The starting design is a 64-residue minibinder of three helices, modelled against the [ribosomal protein bS18]-alanine N-acetyltransferase of Lachnospiraceae. Its first two helices form most of the interface, and the third adds a small contact.

Target sequence: MEIRKMEETDIDQVEKIENEIFSMPWTRKDFMDSITNSNQLYVVAVKENEVLGYCGLWNVAGEGQITNVAVKKTVRNQKIGFQMLSYLIKWGMQEKITAFTLEVRESNKPAIHLYKKLGFRAEGLRKNFYEKPKEDAVIMWKYSEDTDINYH

Starting binder sequence: EIDGLTKEELIEAVREEFRKLVRFGTNSEISPFVSAMESLNSMSFEELKELYDKIVKVLEERLQ

Here is the predicted structure of the unmutated complex.
Amino acid sequence: MEIRKMEETDIDQVEKIENEIFSMPWTRKDFMDSITNSNQLYVVAVKENEVLGYCGLWNVAGEGQITNVAVKKTVRNQKIGFQMLSYLIKWGMQEKITAFTLEVRESNKPAIHLYKKLGFRAEGLRKNFYEKPKEDAVIMWKYSEDTDINYH
Amino acid sequence: EIDGLTKEELIEAVREEFRKLVRFGTNSEISPFVSAMESLNSMSFEELKELYDKIVKVLEERLQ
Repeated sequence: MEIRKMEETDIDQVEKIENEIFSMPWTRKDFMDSITNSNQLYVVAVKENEVLGYCGLWNVAGEGQITNVAVKKTVRNQKIGFQMLSYLIKWGMQEKITAFTLEVRESNKPAIHLYKKLGFRAEGLRKNFYEKPKEDAVIMWKYSEDTDINYH
Repeated sequence: EIDGLTKEELIEAVREEFRKLVRFGTNSEISPFVSAMESLNSMSFEELKELYDKIVKVLEERLQ
């Protein structure tokens, strides 16, 4: 399995996964824009020419705002998510990002556990942020200085 | 409400609403705001209010 930057040739498979997972999926144009935009970083996990998952971020003023981590249901495990996010964070720091942030459903304990392993800390709540069902979001942050303290 | 905020508090409120937009929005909904988000400290209070209202409007339309 290879973790790398998303490329145009990945987008057909990425779009298929997006349509299967999300109720308001991005279009092909959105993904094309994301790989050509200097404010976005997008990563894929690939095995034998099959895209297994993807994730990305918006870099705005040195703040990396991570979007959803998507992994195919047939290969769902936290190692793929951990590896993709590790790559994305390393790449983001090379691009001068100094802090990373995300939101996650309070009930999503496996994802919160994963983000904590990556050095994120819970720093707040957004009340009723999610719908269907209505649920609070946990706001999590990771700072680049914390990564320097805890080498793995 | 917004009119009772300091400029710094309004900047943070704009950042918070933008973070919500990034969670739910498409590239076409997010990209128009990126340049402004990189220049918040140089904006007037009135410009920040207008930006805040624009972001909230897109969020409300997206989530409806």

Residues of the target are marked "target" throughout, and all others belong to the binder. Helix 1 meets a mix of charged and aromatic side chains, including target Glu63, Glu103, Arg126, Phe129 and Tyr130. The following loop reaches target Trp26, and helix 2 lies across target Trp58. All structures and binding effects here are evaluated by computer, not measured.

Problem: Ser35, in helix 2, has no steady contact with the target. What does aspartate in place of Ser35 do?

Solution: Predicted binding is about the same, and the starting design remains the current lead. Asp35 also finds no steady partner, which probably explains why the added charge matters little.

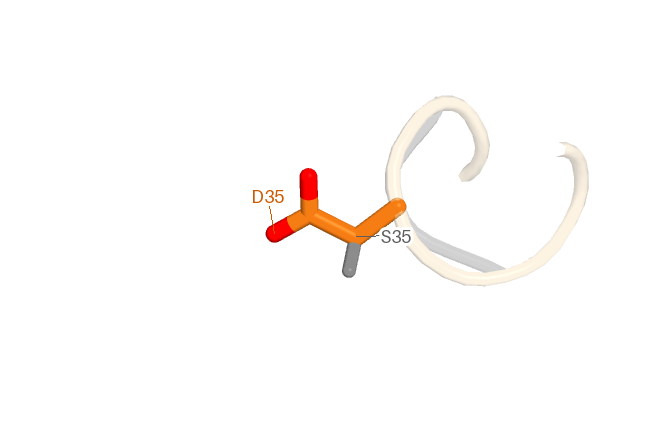
Aspartate (orange) replaces Ser35 (gray), with no target residue (blue in other close-ups) near enough to draw. Throughout, dashed lines are the polar contacts of just the one model drawn; the text counts only contacts that most of the models share.

Problem: Glu29, in helix 2, also lacks a steady target contact. What follows from glutamine in place of Glu29?

Solution: The design is expected to bind about as well, so the mutation is not kept. Gln29 likewise makes no lasting contact, suggesting that the interface does not need a charge here.

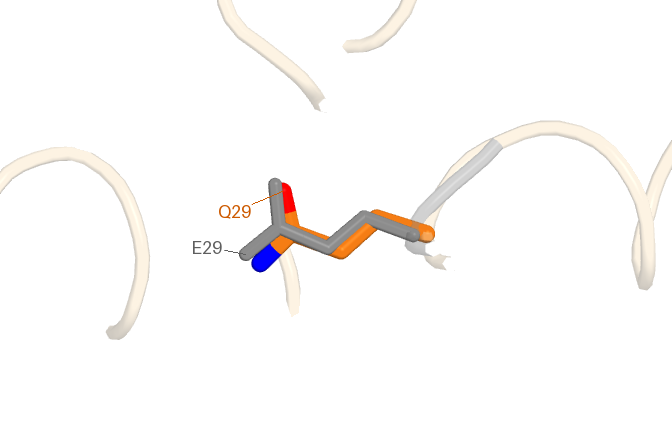
Glutamine replaces Glu29, with no target residue close enough to show.

Problem: Glu16 in helix 1 forms a salt bridge with target Arg126, and Ile30 in helix 2 rests on target Trp58. How do arginine in place of Glu16 and leucine in place of Ile30 fare?

Solution: This variant is expected to be a weaker binder and is dropped. Both new residues touch the old partners, but the salt bridge is gone, and Arg19 loses target Glu63 and Trp141. Bringing positive charges together may be costly, though leucine's shape could also be responsible.

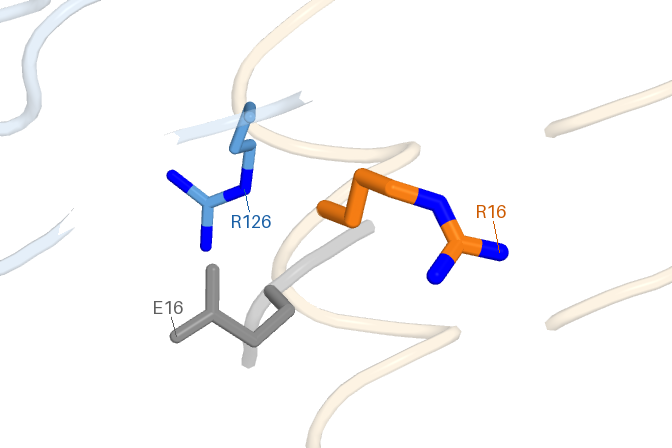
Arginine replaces Glu16 beside target Arg126.

Problem: Ile30 touches target Trp58, while Glu38, further along helix 2, hydrogen-bonds to target Asn39 and touches target Ala61. What comes of leucine in place of Ile30 with arginine in place of Glu38?

Solution: A far weaker binder is expected, and the current lead stays. The variant cannot be placed reliably on the target, so there are no contacts to explain the loss or divide it between the mutations.

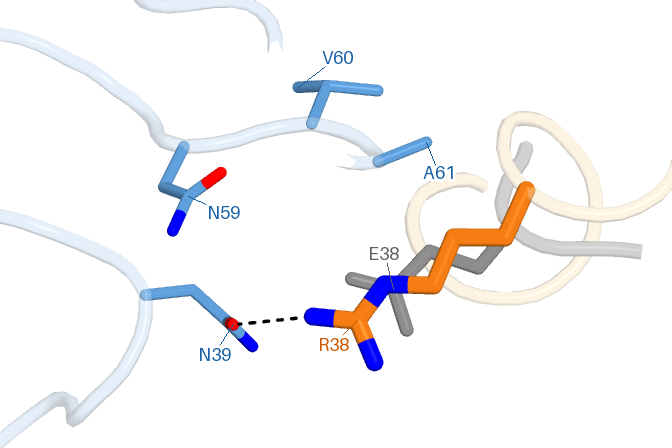
Arginine replaces Glu38 near target Asn39, Asn59, Val60 and Ala61.

Problem: What about methionine in place of Ile30 alone, at the contact with target Trp58?

Solution: It is expected to give a weaker binder and is set aside. Met30 still touches target Trp58, but Val22 loses that ring, Phe18 loses target Gln65, and Arg19 loses target Trp141. Compact, branched isoleucine may seat the helices better than flexible methionine.

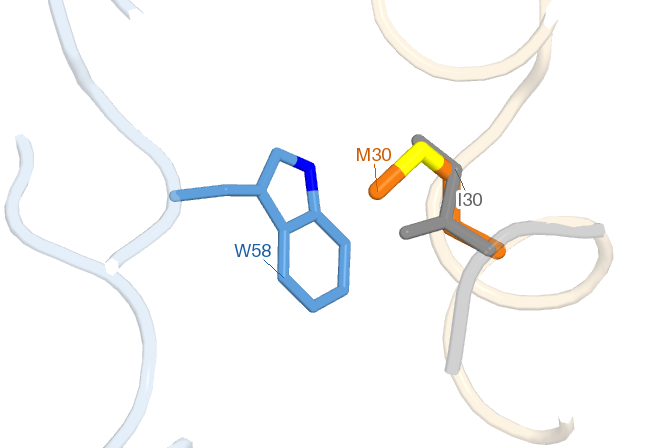
Methionine replaces Ile30 next to target Trp58.

Problem: In helix 2, Asn27 hydrogen-bonds to target Asp30 and Gln40, and Val34 touches target Asn39 and Trp58. What happens with proline in place of Asn27 and threonine in place of Val34?

Solution: Expected binding hardly moves, and neither mutation is kept. Pro27 lies against target Trp26 and Asp30 without the hydrogen bonds, while Thr34 touches target Trp58 and Val60. Proline often suits the start of a helix, which might offset the lost bonds.

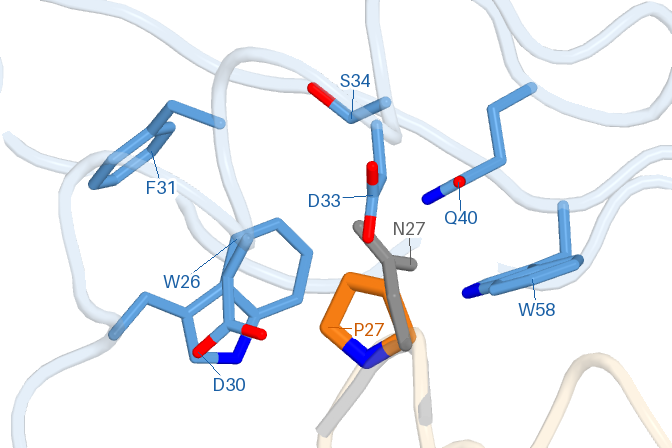
Proline replaces Asn27 among target Trp26, Asp30, Asp33 and Gln40.

Problem: In helix 1, Lys20 touches target Arg126 and Phe129. Arg23 forms a salt bridge with target Glu103 and hydrogen-bonds to target Asn68 and the backbones of target Ile66 and Glu103. What do arginine in place of Lys20 and glutamine in place of Arg23 do?

Solution: The prediction is essentially unchanged, as is the current lead. Arg20 keeps the contact with target Phe129. Gln23 retains the bond to target Ile66 and touches target Glu103 and Phe129, so the salt bridge appears dispensable in this pairing.

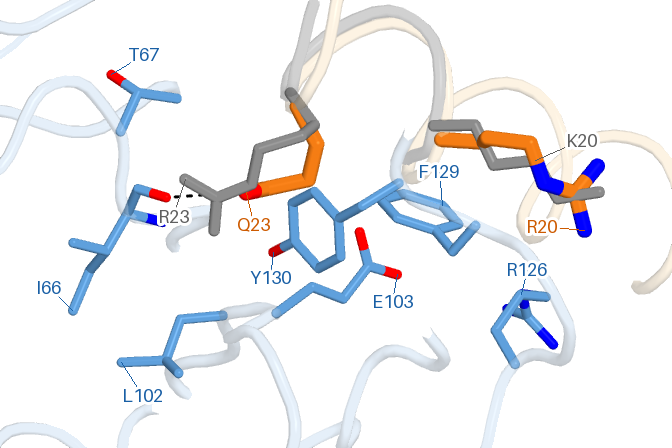
Glutamine replaces Arg23 and arginine replaces Lys20, near target Ile66, Glu103, Arg126 and Phe129.

Problem: Ser31 in helix 2 grazes target Trp58, and Arg62 in helix 3 leans on target Met24. How do aspartate in place of Ser31 and phenylalanine in place of Arg62 compare?

Solution: The pair is expected to make a weaker binder and is discarded. Asp31 gains a hydrogen bond to target Asn37, but Phe62 has no steady contact, and the backbone of Gly25 loses its bond to target Trp26. Those losses plausibly outweigh the gain.

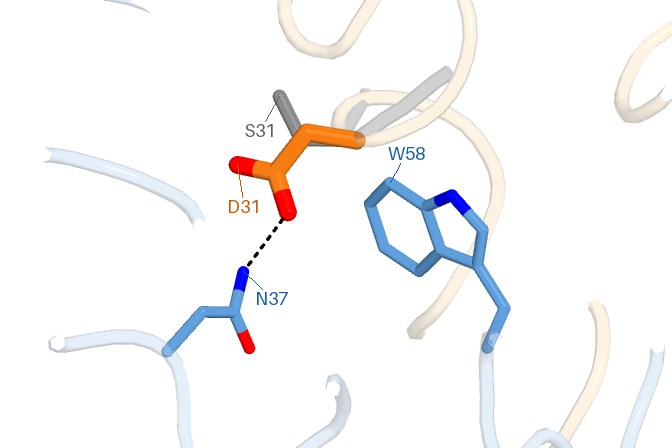
Aspartate replaces Ser31 near target Asn37 and Trp58.

Problem: Arg23 bonds to target Ile66, Asn68 and Glu103, while Ser31 only brushes target Trp58. What results from lysine in place of Arg23 and glutamine in place of Ser31?

Solution: This design is expected to be a stronger binder and becomes the current lead. Lys23 hydrogen-bonds to the backbone of target Glu103 and lies against target Phe129 and Tyr130. Gln31 bonds to target Asn37 and rests on target Trp58. Glutamine's longer reach may help, but the trial does not separate the two mutations.

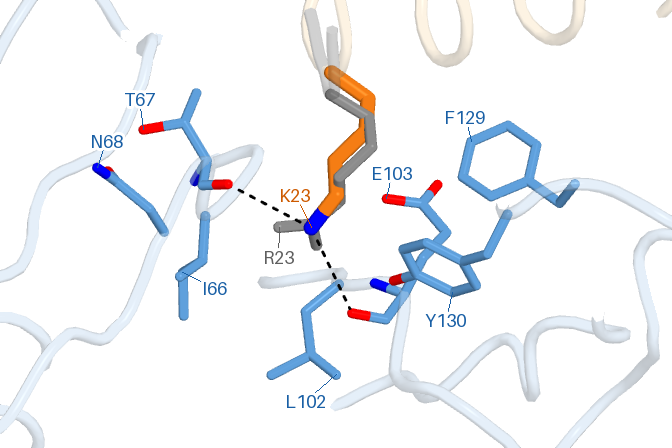
Lysine replaces Arg23 among target Ile66, Asn68, Glu103, Phe129 and Tyr130.

Problem: Ser28, early in helix 2, has no steady target partner. What is the effect of glutamate in place of Ser28?

Solution: A stronger binder is expected, and Glu28 joins the current lead. It has no steady contact either, and contacts elsewhere show both gains and losses, leaving the result unexplained. One possibility is that a negative charge stabilizes the start of the helix.

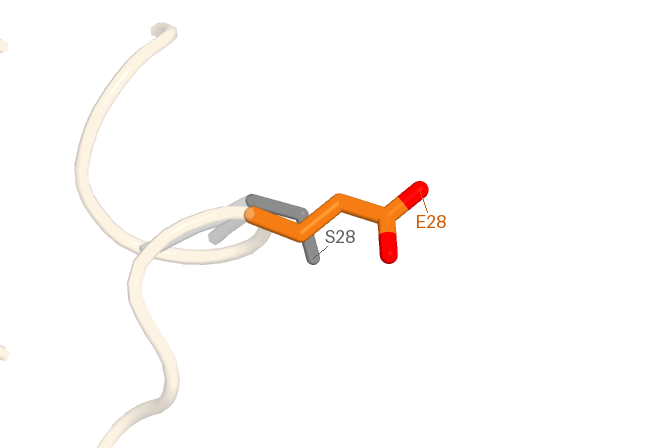
Glutamate replaces Ser28, with no target residue close enough to show.

Problem: Met37, in helix 2, touches target Val60. How does isoleucine in place of Met37 fare?

Solution: The variant is expected to be a weaker binder, so methionine stays. Ile37 still touches target Val60, but the backbones of Gly25 and Asn27 lose their bonds to target Trp26 and Asp30. The branched side chain may shift how the helix sits.

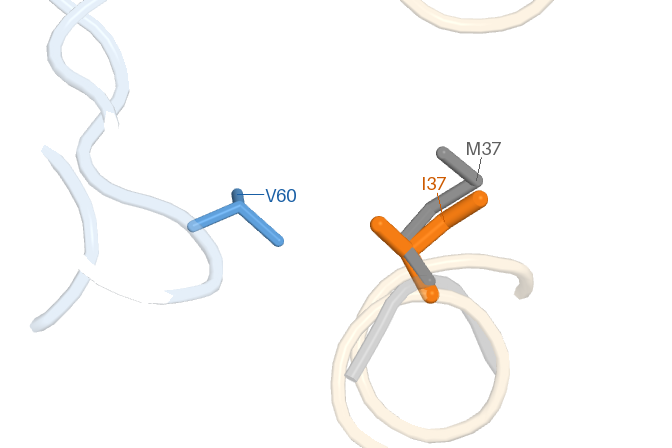
Isoleucine replaces Met37 beside target Val60.

Problem: Glu16 now meets target Arg126 through packing, a backbone hydrogen bond and a salt bridge, and nearby Phe18 touches target Val60. What do glutamine in place of Glu16 and methionine in place of Phe18 bring?

Solution: Together they are expected to make a stronger binder, and both enter the current lead. Gln16 keeps the packing and backbone bond without the salt bridge, and Met18 still meets target Val60. Arg19 gains contact with target Gln65, and Asn27 gains a bond to target Trp58, suggesting a better overall fit.

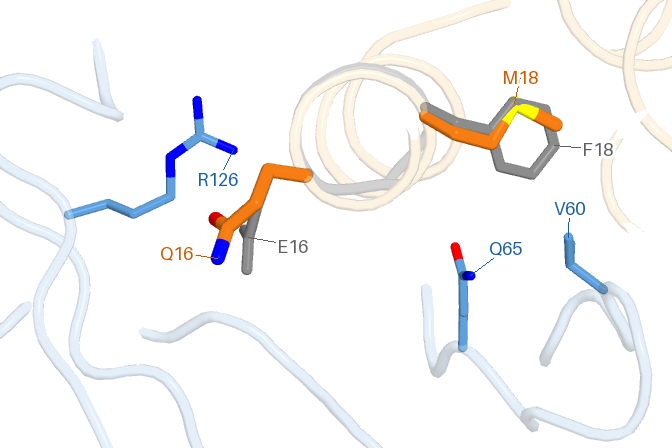
Glutamine replaces Glu16 and methionine replaces Phe18, near target Val60, Gln65 and Arg126.

Problem: Gln16 lies against target Arg126 and bonds to it through the backbone. What happens with glutamate in place of Gln16, leaving Met18 as it is?

Solution: The reversal is expected to yield a weaker binder, so Gln16 stays. Glu16 regains its salt bridge but loses the packing and backbone bond, while Glu17 loses its own salt bridge to target Arg126. This isolates a benefit of glutamine, perhaps because neighbouring glutamates compete for one arginine.

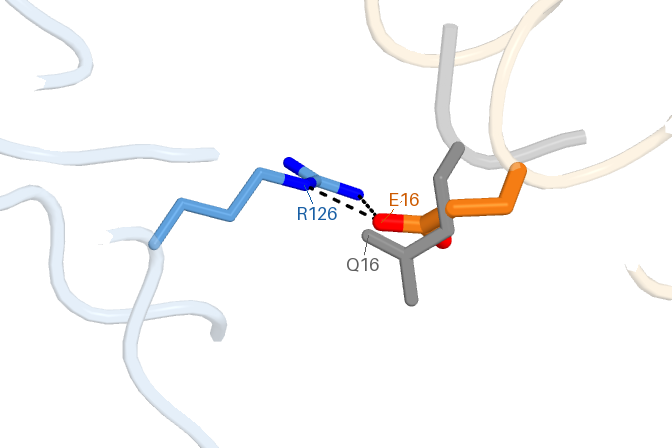
Glutamate replaces Gln16 beside target Arg126.

Problem: Arg62 rests on target Met24. What does serine in place of Arg62 do?

Solution: A weaker binder is expected, and arginine is retained. Ser62 makes no steady contact, and the other contacts are unchanged. Serine is probably too short to reach the methionine as arginine's long side chain does.

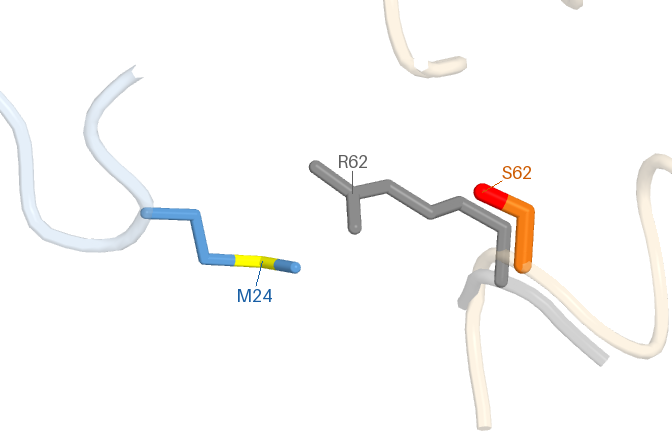
Serine replaces Arg62, shown with target Met24.

Problem: Lys20 touches target Phe129, close to the like charge of target Arg126, and Arg62 meets target Met24. What about tyrosine in place of Lys20 with phenylalanine in place of Arg62?

Solution: This is expected to be a much weaker binder and is dropped. Tyr20 lies against target Arg126 and Phe129, but Phe62 loses target Met24, and Gly25 loses its bond to target Trp26. Any relief of charge repulsion seems insufficient, though each mutation's share is unknown.

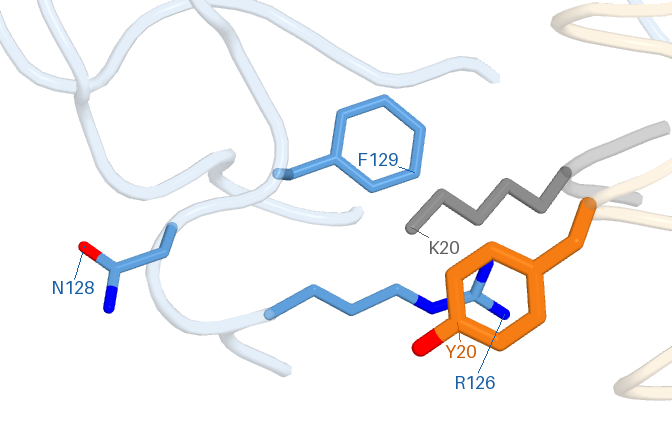
Tyrosine replaces Lys20 near target Arg126, Asn128 and Phe129.

Problem: Lys20 and Phe24, late in helix 1, both touch target Phe129, and Phe24 also meets target Tyr130. How do arginine in place of Lys20 and tyrosine in place of Phe24 compare?

Solution: The expectation is a far weaker binder, so the current lead holds. Arg20 touches target Arg126 instead of target Phe129, Tyr24 loses target Tyr130, and Gln16 and Lys23 lose their hydrogen bonds. Arg20 is tolerated in an earlier pairing, which casts suspicion on tyrosine's added hydroxyl without proving the case.

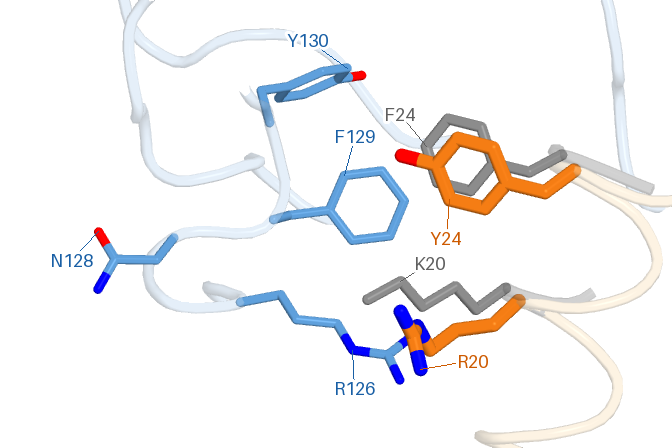
Tyrosine replaces Phe24 and arginine replaces Lys20, near target Arg126, Phe129 and Tyr130.

Problem: Arg19, in helix 1, forms a salt bridge with target Glu63 and touches target Gln65 and Trp141, while Phe24 meets target Phe129 and Tyr130. What follows from leucine in place of Arg19 and lysine in place of Phe24?

Solution: The design is expected to be a much weaker binder and is set aside. Leu19 keeps only target Gln65. Lys24 touches target Phe129 and bonds to its backbone, but misses target Tyr130. Giving up both charge pairing and aromatic packing is the likely cost.

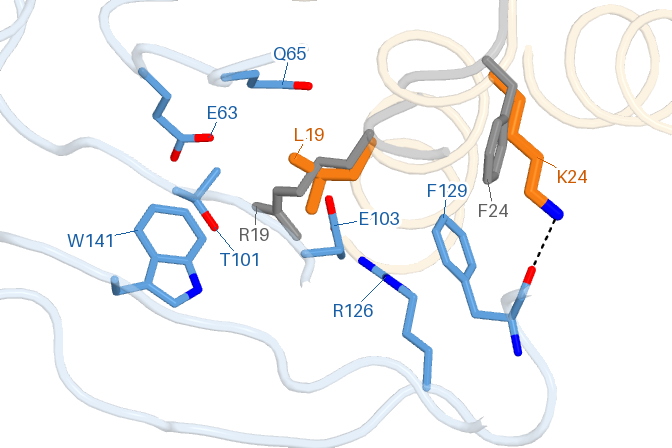
Leucine replaces Arg19 and lysine replaces Phe24, near target Glu63, Gln65, Phe129 and Trp141.

Problem: Thr26, in the loop after helix 1, skims target Trp26 and Asp30, and Arg62 touches target Met24. What comes of serine in place of Thr26 and phenylalanine in place of Arg62?

Solution: A far weaker binder is predicted, and neither mutation is kept. Ser26 only grazes target Asp30, Phe62 has no steady partner, and helix 1 loses contacts with target Arg126, Phe129 and Tyr130. Removing Arg62 probably contributes, and a looser loop may add to the loss.

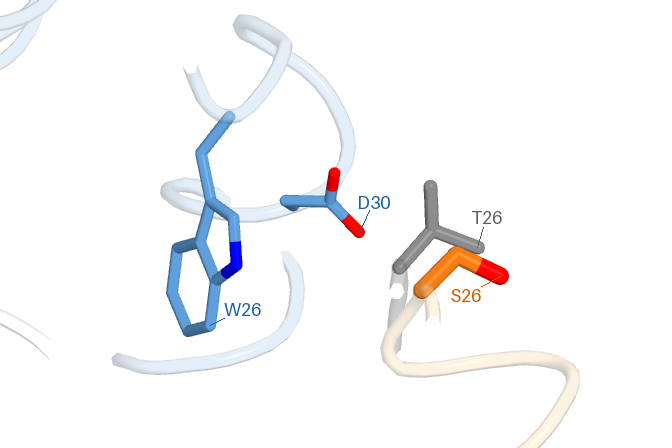
Serine replaces Thr26 near target Trp26 and Asp30.

Problem: Asn41, in helix 2, makes no steady target contact. What does aspartate in place of Asn41 do?

Solution: Expected binding is comparable, and the current lead stands. Asp41 also lacks a steady partner, so its charge probably has little influence.

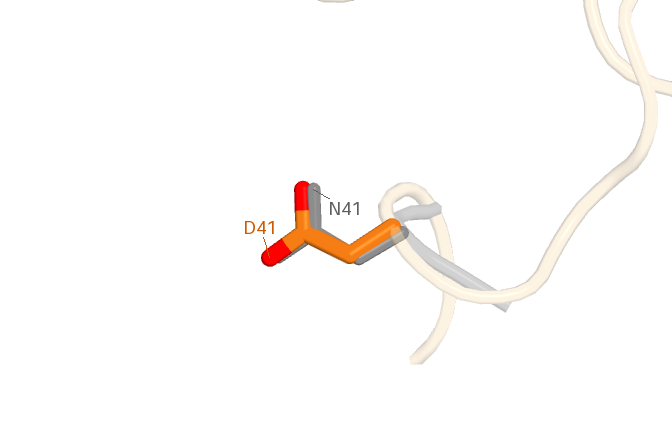
Aspartate replaces Asn41, with no target residue close enough to show.

The best design carries glutamine in place of Glu16, methionine in place of Phe18, lysine in place of Arg23, glutamate in place of Ser28 and glutamine in place of Ser31. It is expected to be a far stronger binder than the start, and its interface is modelled with confidence.

Final binder sequence: EIDGLTKEELIEAVRQEMRKLVKFGTNEEIQPFVSAMESLNSMSFEELKELYDKIVKVLEERLQ

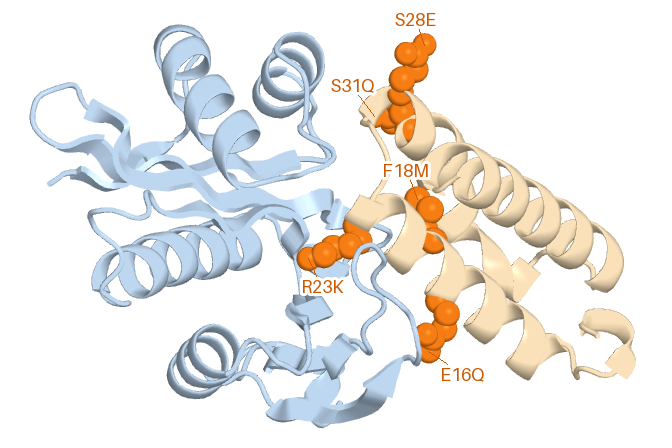
The final complex shows the target in pale blue and the binder in pale orange, with side chains that differ from the start as orange spheres.

In helix 1, the predictions favor neutral Gln16 beside acidic Glu17 at target Arg126, and positive Arg19 at target Glu63 and Trp141. The long chains of Lys20 and Lys23, with the plain aromatic ring of Phe24, cover target Phe129 and Tyr130. Nonpolar Met18 and Met37 meet target Val60, while branched Val22 and Ile30 meet target Trp58. The favored design also has Gly25 bonded to target Trp26, a long polar Gln31 reaching target Asn37, a long Arg62 against target Met24, and Glu28 outside the steady contacts.

As single mutations, the predictions disfavor glutamate at position 16, methionine at 30, isoleucine at 37 and serine at 62. Paired mutations give less certain warnings against replacing Arg19 or Phe24, and against leucine at 30, arginine at 38 or phenylalanine at 62. The charge changes tried at 29, 35 and 41 make little predicted difference. Overall, the predictions favor preserving packing and backbone hydrogen bonds across the interface over adding an isolated salt bridge.